# A nanobody against a bacterial haloacid dehalogenase

Target, a bacterial haloacid dehalogenase: MNFLYDIGRVLLDFDFESSLSRLLPADCVNPRARLERLLERKDDFEAGKIEADAYIEWALGVMGSGASADQFRDAWRSIFTPNEPMWECVRELSAKGHRLILFSNINSIHCPWIFEKYPEFSLFDGAVLSYEVGTIKPQAEIYKHAFDAHRLDPGSTLYIDDLPENIAAGRAHGLHCWQYDLRDHESFEHWLGNFDL

Starting nanobody (VHH): EVQLVESGGGTVQPGGSLRLSCEVSGTFLFIKTMGWDRQAPGKQRELVATITTDGDTNYADSVKGRFAISRDKDKNTVYLEMNNLKPEDTAVYYCDVNYIESGSGSREHSWGQGTQVTVSS

Predicted starting complex, target first:
């Protein structure tokens, strides 16, 4: 079987706020609202339309932060925790010879870092990464790119993602989709058991 | 694209030892496996040893117990320790890498130029 795997809140959990809040000025009145402004360019950054240094400069400006670019990179990278139950599942799928493709909206700072930090990603047989492709989920273009680049038949491909809009798009393309919840890995295993793997 | 540079080949007497190394450079998303192949004169290329990024190793039967593969993940370098060398081990040894290419996201397989190992009495 072929598998399309999201990274965020499927393979790795993450927490931006805890890490980046340390870079905010001490007199920041509404830290959460300030950090939420970083989402204004998130889609463009994940689509590869903004260079890493340009995003960092803009983000530090929005935050009102006196931190250096290196301090921002450090905080931006330091957000991840592996989802161990799913990594156990990935190891089993790989050992059975299933084809595993990463399918992620991700930026040019996070992607090289997580591949360096988490060698388990070498279990994957390919990748579709938004910042390299130039488009993001749930846009139809990135799904079509994934099918063409990796020669996937949607009717024989399983897709795991945590976001409902990404799942809806995947179903519209004929994928067998599961909306993943980090707190309910067991339901995923039961759903997976419905397939002859 | 990746580039692979092998070193450590040479001539030794039977029973001798050599250590091969291979540095992998260039652009890639991540490496899946690194390894060594060899080709003796007039023979087909054969797999010698592989190592995954998790450190799992696999060896051809003809070299088990005599050869040891290892890697330095900080430098993307793979090593082959060759002990108790026999004349049958005489070959050109090629470093190989399976990786996921940056940009395309596709699985690729590349080999180096090779380093000569000669075991002679």
């Amino acid at each position: 079987m072929n598998f399309l795997y999201d990274i965020g809140r499927v393979l790795l959990d993450f927490d931006f706020e805890s890490s980046l809040s340390r870079l905010l000025p001490a007199d920041c009145v509404n830290p959460r609202a300030r950090l939420e402004r970083l989402l204004e360019r998130k889609d463009d950054f994940e689509a590869g339309k903004i260079e890493a240094d340009a995003y960092i400069e803009w983000a530090l400006g929005v935050m009102g932060s006196g931190a250096s670019a290196d301090q921002f990179r450090d905080a931006w990278r330091s957000i991840f925790t592996p989802n161990e139950p799913m990594w156990e599942c990935v190891r089993e799928l790989s050992a059975k010879g299933h084809r595993l493709i990463l399918f992620s909206n991700i930026n040019s700072i996070h992607c090289p870092w997580i591949f360096e930090k988490y060698p388990e990603f070498s279990l994957f047989d390919g990748a579709v990464l938004s910042y390299e492709v130039g488009t993001i989920k749930p846009q139809a273009e990135i799904y079509k790119h994934a099918f063409d680049a990796h020669r996937l038949d949607p009717g024989s491909t399983l897709y795991i993602d945590d976001l409902p809009e990404n799942i809806a798009a995947g179903r519209a393309h004929g994928l067998h989709c599961w909306q993943y919840d980090l707190r309910d890995h067991e339901s995923f295993e039961h759903w997976l058991g419905n397939f002859d793997l | 694209e990746v580039q692979l540079v092998e070193s450590g080949g040479g001539t030794v007497q039977p029973g001798g030892s050599l250590r091969l190394s291979c540095e992998v450079s260039g652009t890639f998303l991540f490496i899946k496996t690194m390894g060594w192949d060899r080709q003796a004169p007039g023979k087909q290329r054969e797999l010698v040893a592989t190592i995954t990024t998790d450190g799992d190793t696999n060896y051809a039967d003809s070299v088990k117990g005599r050869f040891a593969i290892s890697r330095d993940k900080d430098k993307n370098t793979v090593y082959l320790e060759m002990n108790n060398l026999k004349p049958e081990d005489t070959a050109v040894y090629y470093c190989d890498v399976n990786y996921i290419e940056s940009g395309s996201g596709s699985r690729e397989h590349s080999w180096g130029q090779g380093t000569q190992v000669t075991v002679s009495s």

The site combines helical residues, including the target's Phe115, Phe121, Ser122 and Glu132, with a loop at Phe124 and Asp125 and a strand carrying Gly126, Ala127 and Leu129. The nanobody's CDR1 meets Phe115, Leu129 and the stretch from Phe121 to Asp125, while CDR3 follows the strand and reaches Glu132. Numbering is sequential along each chain, not by an antibody scheme.

All structures here are computed models, and the binding outcomes are predicted from them, not measured. Every edit is in the nanobody, and each variant is compared with the baseline, the best design up to that point.

1. Ser102Glu and Gly103Leu change neighbouring CDR3 residues that hydrogen-bond to the target's Glu132, the glycine through its backbone. The pair is predicted to weaken binding greatly and is dropped. No reliable docked arrangement emerges. A new carboxylate could repel Glu132 and leucine could crowd the loop, but the two effects cannot be separated.

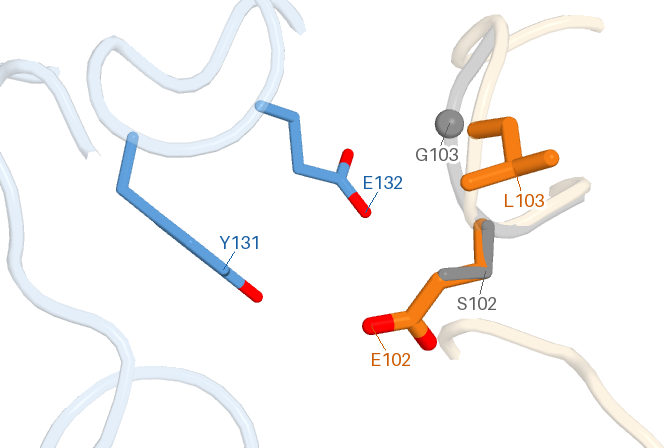
Ser102Glu and Gly103Leu, laid onto the baseline's pose near Tyr131 and Glu132, with old side chains gray, new ones orange and target residues blue. Here and below, any dashes link polar atoms that lie close in one sampled model; the text follows the consensus of the predictions, so the two can differ.

2. Thr33Ser in CDR1 and Asn98Asp in CDR3 replace residues with no consistent contact with the target. The modelled interaction gets stronger, and this variant becomes the baseline. Neither new residue engages the target, so contacts do not explain the gain. An effect on loop shape or charge is possible, from either edit or both.

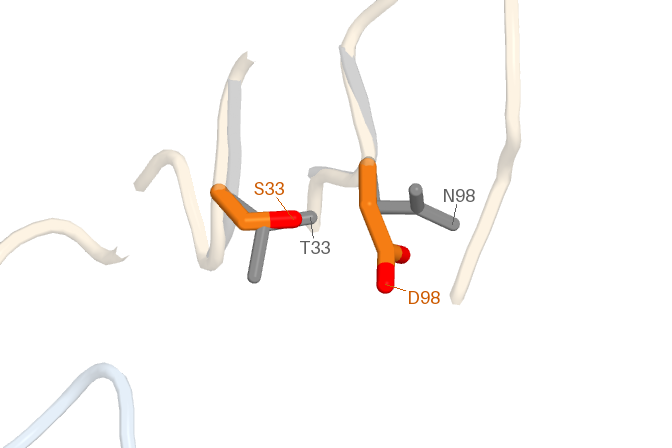
Thr33Ser and Asn98Asp, with no target residue close enough to draw.

3. Ser106Ala removes a hydroxyl from a CDR3 residue that only grazes the target's His150. Predicted binding is essentially unchanged, and the baseline stays. Alanine makes the same marginal contact, suggesting that the hydroxyl contributes little.

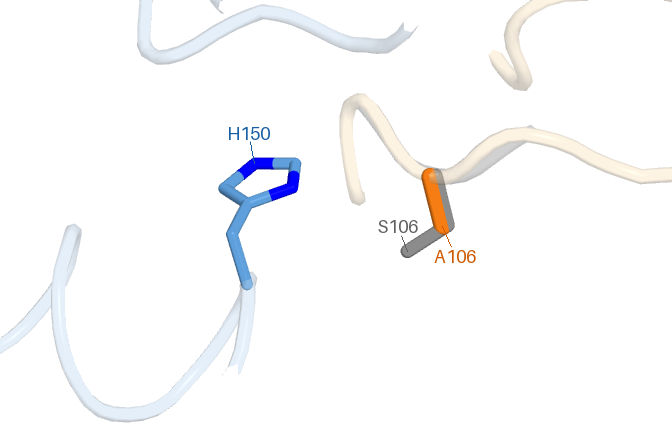
Ser106Ala beside the target's His150.

4. Lys32Tyr replaces a CDR1 lysine that forms a salt bridge with the target's Asp125 and hydrogen-bonds to the backbone of Ser122 and Phe124. This edit is predicted to destabilize the complex severely and is not kept. The model cannot place the nanobody with confidence. Lysine's flexible, positively charged tip probably suits this cluster of oxygens in a way that a bulky, neutral ring cannot.

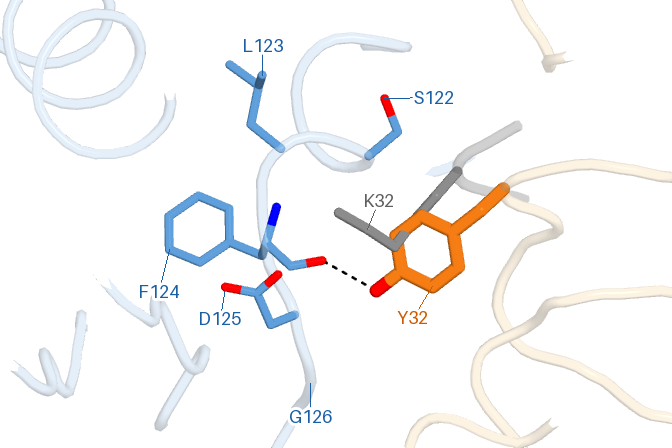
Lys32Tyr with the target's Ser122, Leu123, Phe124, Asp125 and Gly126.

5. Asn58Lys adds a positive charge at a CDR2 position that has no lasting contact with the target. The change is predicted to strengthen binding and joins Ser33 and Asp98 in the baseline. Lysine forms no stable contact either, so the interface offers no direct explanation. Longer-range attraction to the target's acidic residues is only a possibility.

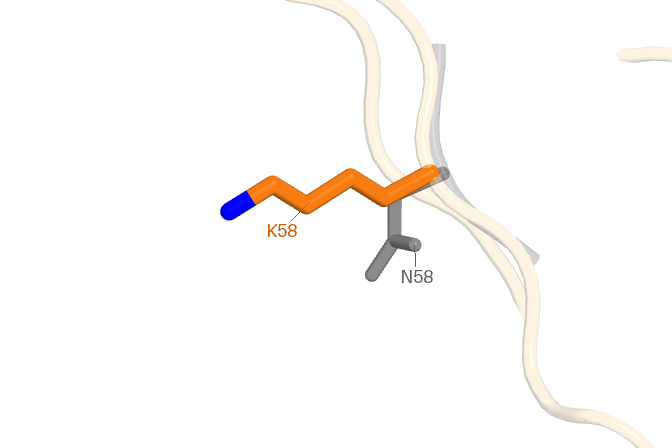
Asn58Lys, with no target residue near enough to show.

6. Ile100Val shortens a CDR3 side chain resting against the target's Asp125 and Gly126, and Ser106Asn alters one that brushes Ala149 and His150. The modelled interaction holds about level, and neither edit is retained. Val100 touches Gly126 but not Asp125, while Asn106 stays peripheral. The nanobody's Arg107 now lies against Asp125, which may offset the lost contact.

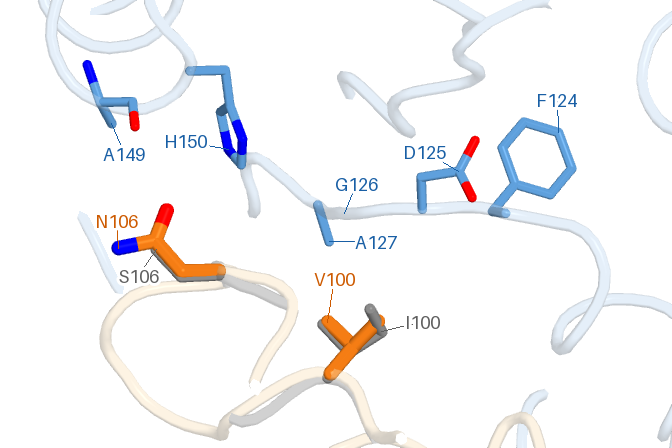
Ile100Val and Ser106Asn with the target's Phe124 through Ala127, Ala149 and His150.

7. Phe30Asp replaces a CDR1 ring nestled against the target's Phe115, Phe121, Ser122 and Phe124, while Ser106Asp changes the residue skimming Ala149 and His150. Together they are predicted to weaken binding sharply, and both are discarded. The resulting placement is too uncertain to assign contacts. Putting a charge among aromatic rings is the likelier cause, given the tolerance seen at position 106, though this variant does not isolate it.

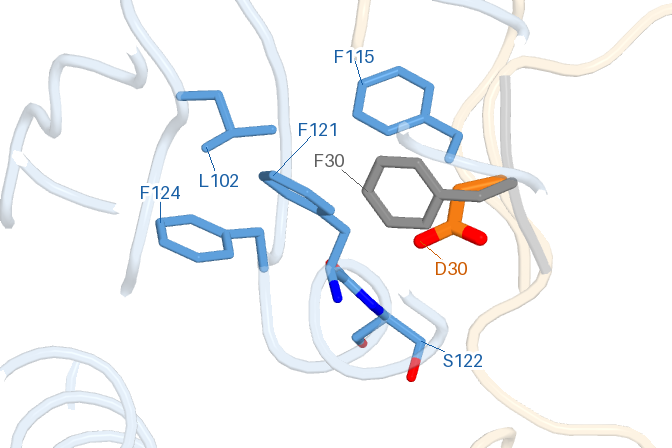
Phe30Asp, laid onto the baseline's pose among the target's Leu102, Phe115, Phe121, Ser122 and Phe124.

8. Asp98Asn restores the starting residue at a position with no regular target contact, and Ile100Val again trims the side chain against the target's Asp125 and Gly126. The modelled interaction gets weaker, so the baseline stands. Asn98 remains unengaged, and Val100 keeps only Gly126. Since valine was tolerated in variant 6, the loss hints that Asp98 helps indirectly, although Ser106Asn may have masked a cost of valine there.

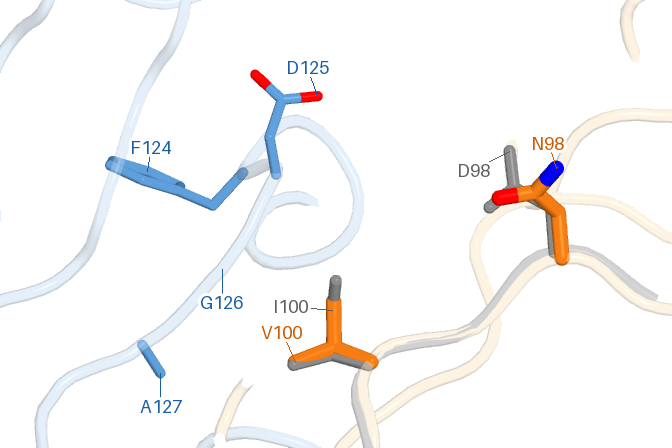
Asp98Asn and Ile100Val with the target's Phe124, Asp125, Gly126 and Ala127.

9. Gly103Lys adds a long, basic side chain where the CDR3 backbone hydrogen-bonds to the target's Glu132. It is predicted to destabilize the complex markedly and is set aside. Lysine forms a salt bridge with Glu132, but the backbone bond disappears, as does the bond from the nanobody's Ser102. Glycine probably permits a loop shape that presents both donors, which an exposed salt bridge does not make up for.

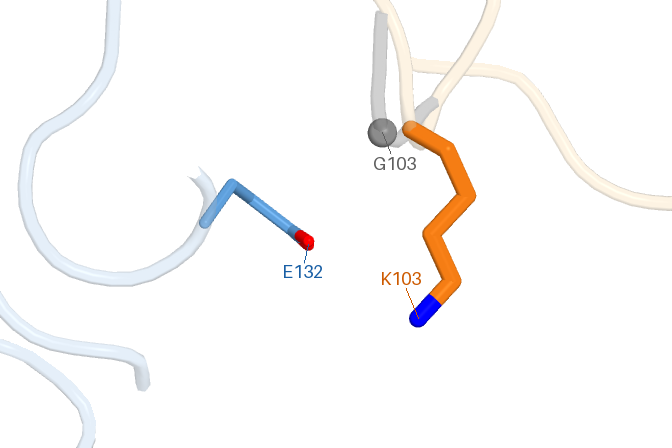
Gly103Lys beside the target's Glu132.

10. Phe30Thr puts a small polar residue in place of the ring contacting the target's Phe115, Phe121, Ser122 and Phe124. Alone, it is predicted to weaken binding substantially, and Phe30 stays. The model finds no dependable binding geometry. Threonine is uncharged, so losing the large hydrophobic ring appears damaging enough without the charge introduced in variant 7.

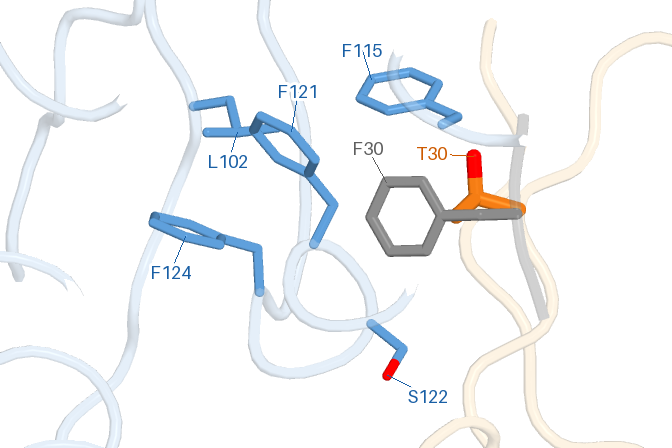
Phe30Thr, laid onto the baseline's pose with the target's Leu102, Phe115, Phe121, Ser122 and Phe124.

11. Gly105Leu adds bulk to the CDR3 residue whose backbone hydrogen-bonds to the backbone of the target's Ala127. The modelled interaction gets far weaker, and the edit is rejected. No convincing docking remains. This close approach to the strand may leave little room for a side chain unless the loop rearranges.

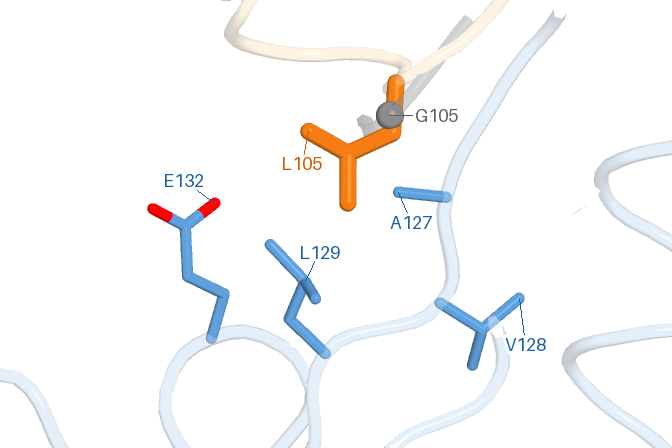
Gly105Leu with the target's Ala127, Val128, Leu129 and Glu132.

12. Phe30Val shrinks the residue lying against the target's Phe115, Phe121, Ser122 and Phe124, and Ser102Gly removes a hydroxyl that bonds to Glu132. The combination is predicted to destabilize the complex greatly and goes no further. The nanobody's position becomes uncertain. Valine is hydrophobic but may be too small for the patch, though the missing hydroxyl could also account for the loss.

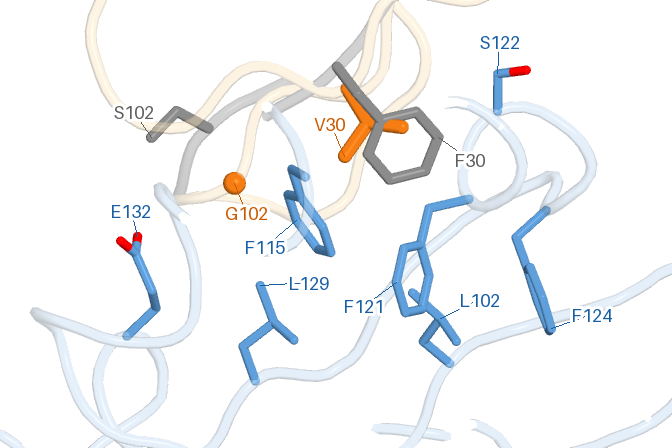
Phe30Val and Ser102Gly with the target's Leu102, Phe115, Phe121, Ser122, Phe124, Leu129 and Glu132.

13. Gly105Asn places a polar side chain on the residue that pairs with the backbone of the target's Ala127. The edit is predicted to weaken binding by a wide margin, leaving the baseline as it is. Asparagine keeps that backbone bond, presses against Ala127 and hydrogen-bonds to Glu132, but the nanobody's Ser102 and Gly103 both lose their bonds to Glu132. As with leucine, the added side chain seems to disrupt the loop's fit.

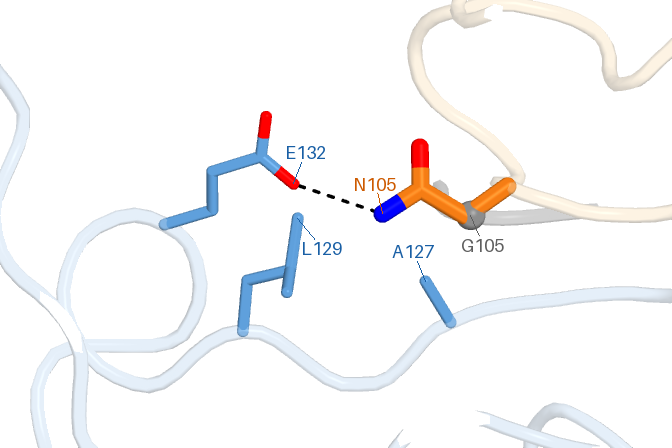
Gly105Asn with the target's Ala127, Leu129 and Glu132.

14. Asp54Leu swaps an acidic CDR2 residue, in only glancing contact with the target's Ser122 and Leu123, for a hydrophobic one. It is predicted to stabilize the complex and enters the baseline. Leucine settles against the target's Pro119, Glu120 and Leu123. It probably helps by covering nonpolar surface on this helix, and perhaps by removing a negative charge near Glu120.

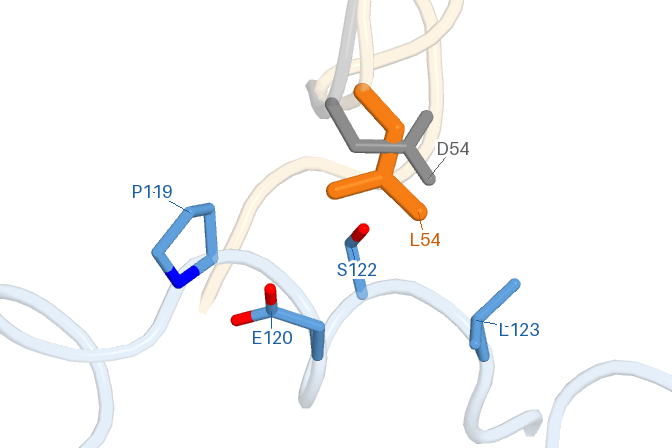
Asp54Leu with the target's Pro119, Glu120, Ser122 and Leu123.

15. Ser104Asp changes a CDR3 residue at the fringe of the target's Ala127 and His150, and Gly105Asn again replaces the glycine bonded to Ala127. The modelled interaction gets weaker, and neither edit is adopted. Asp104 remains marginal. Asn105 repeats its contacts with Ala127 and Glu132, while Ser102 and Gly103 again lose theirs with Glu132. The drop is smaller than in variant 13, but the baseline also differs, so Asp104 cannot be credited.

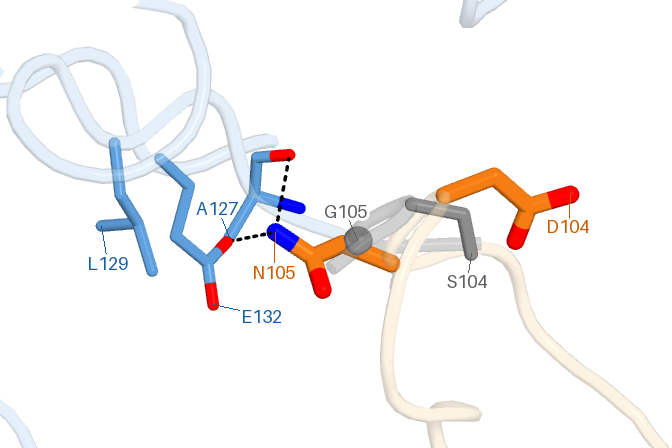
Ser104Asp and Gly105Asn with the target's Ala127, Leu129 and Glu132.

The best design overall is variant 14, which carries Thr33Ser, Asp54Leu, Asn58Lys and Asn98Asp. Its interface is modelled with confidence, and it is predicted to bind far more strongly than the starting nanobody.

Final nanobody: EVQLVESGGGTVQPGGSLRLSCEVSGTFLFIKSMGWDRQAPGKQRELVATITTLGDTKYADSVKGRFAISRDKDKNTVYLEMNNLKPEDTAVYYCDVDYIESGSGSREHSWGQGTQVTVSS

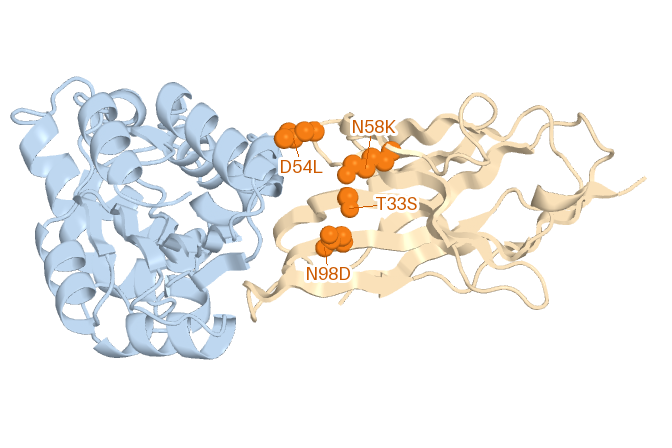
The final complex, with the target pale blue, the nanobody pale orange and side chains that differ from the start as orange spheres.

The predictions favor a binder that covers two nonpolar surfaces on this target. The patch around Phe115, Phe121 and Phe124 suits a large aromatic residue at nanobody position 30, with Leu29 alongside against the target's Phe115 and Leu129. The helix bearing Pro119 and Leu123 prefers leucine to aspartate at nanobody position 54, with Thr53 also in contact.

At the target's Asp125, the models favor lysine at position 32, which also bonds to the neighbouring backbone. The nanobody's Arg107 adds a second salt bridge there, and Ile100 covers Asp125 and Gly126. Along the strand, they favor a compact CDR3, with Gly105 bonded to the target's Ala127, and Ser102 and Gly103 bonded to Glu132. Ser33, Lys58 and Asp98 are worth carrying over, although contacts do not explain their predicted benefit, and position 106 appears to tolerate small neutral residues.

The predictions argue against shrinking Phe30, losing Lys32, or adding side chains at positions 103 and 105, even ones that make new bonds to the target's Glu132.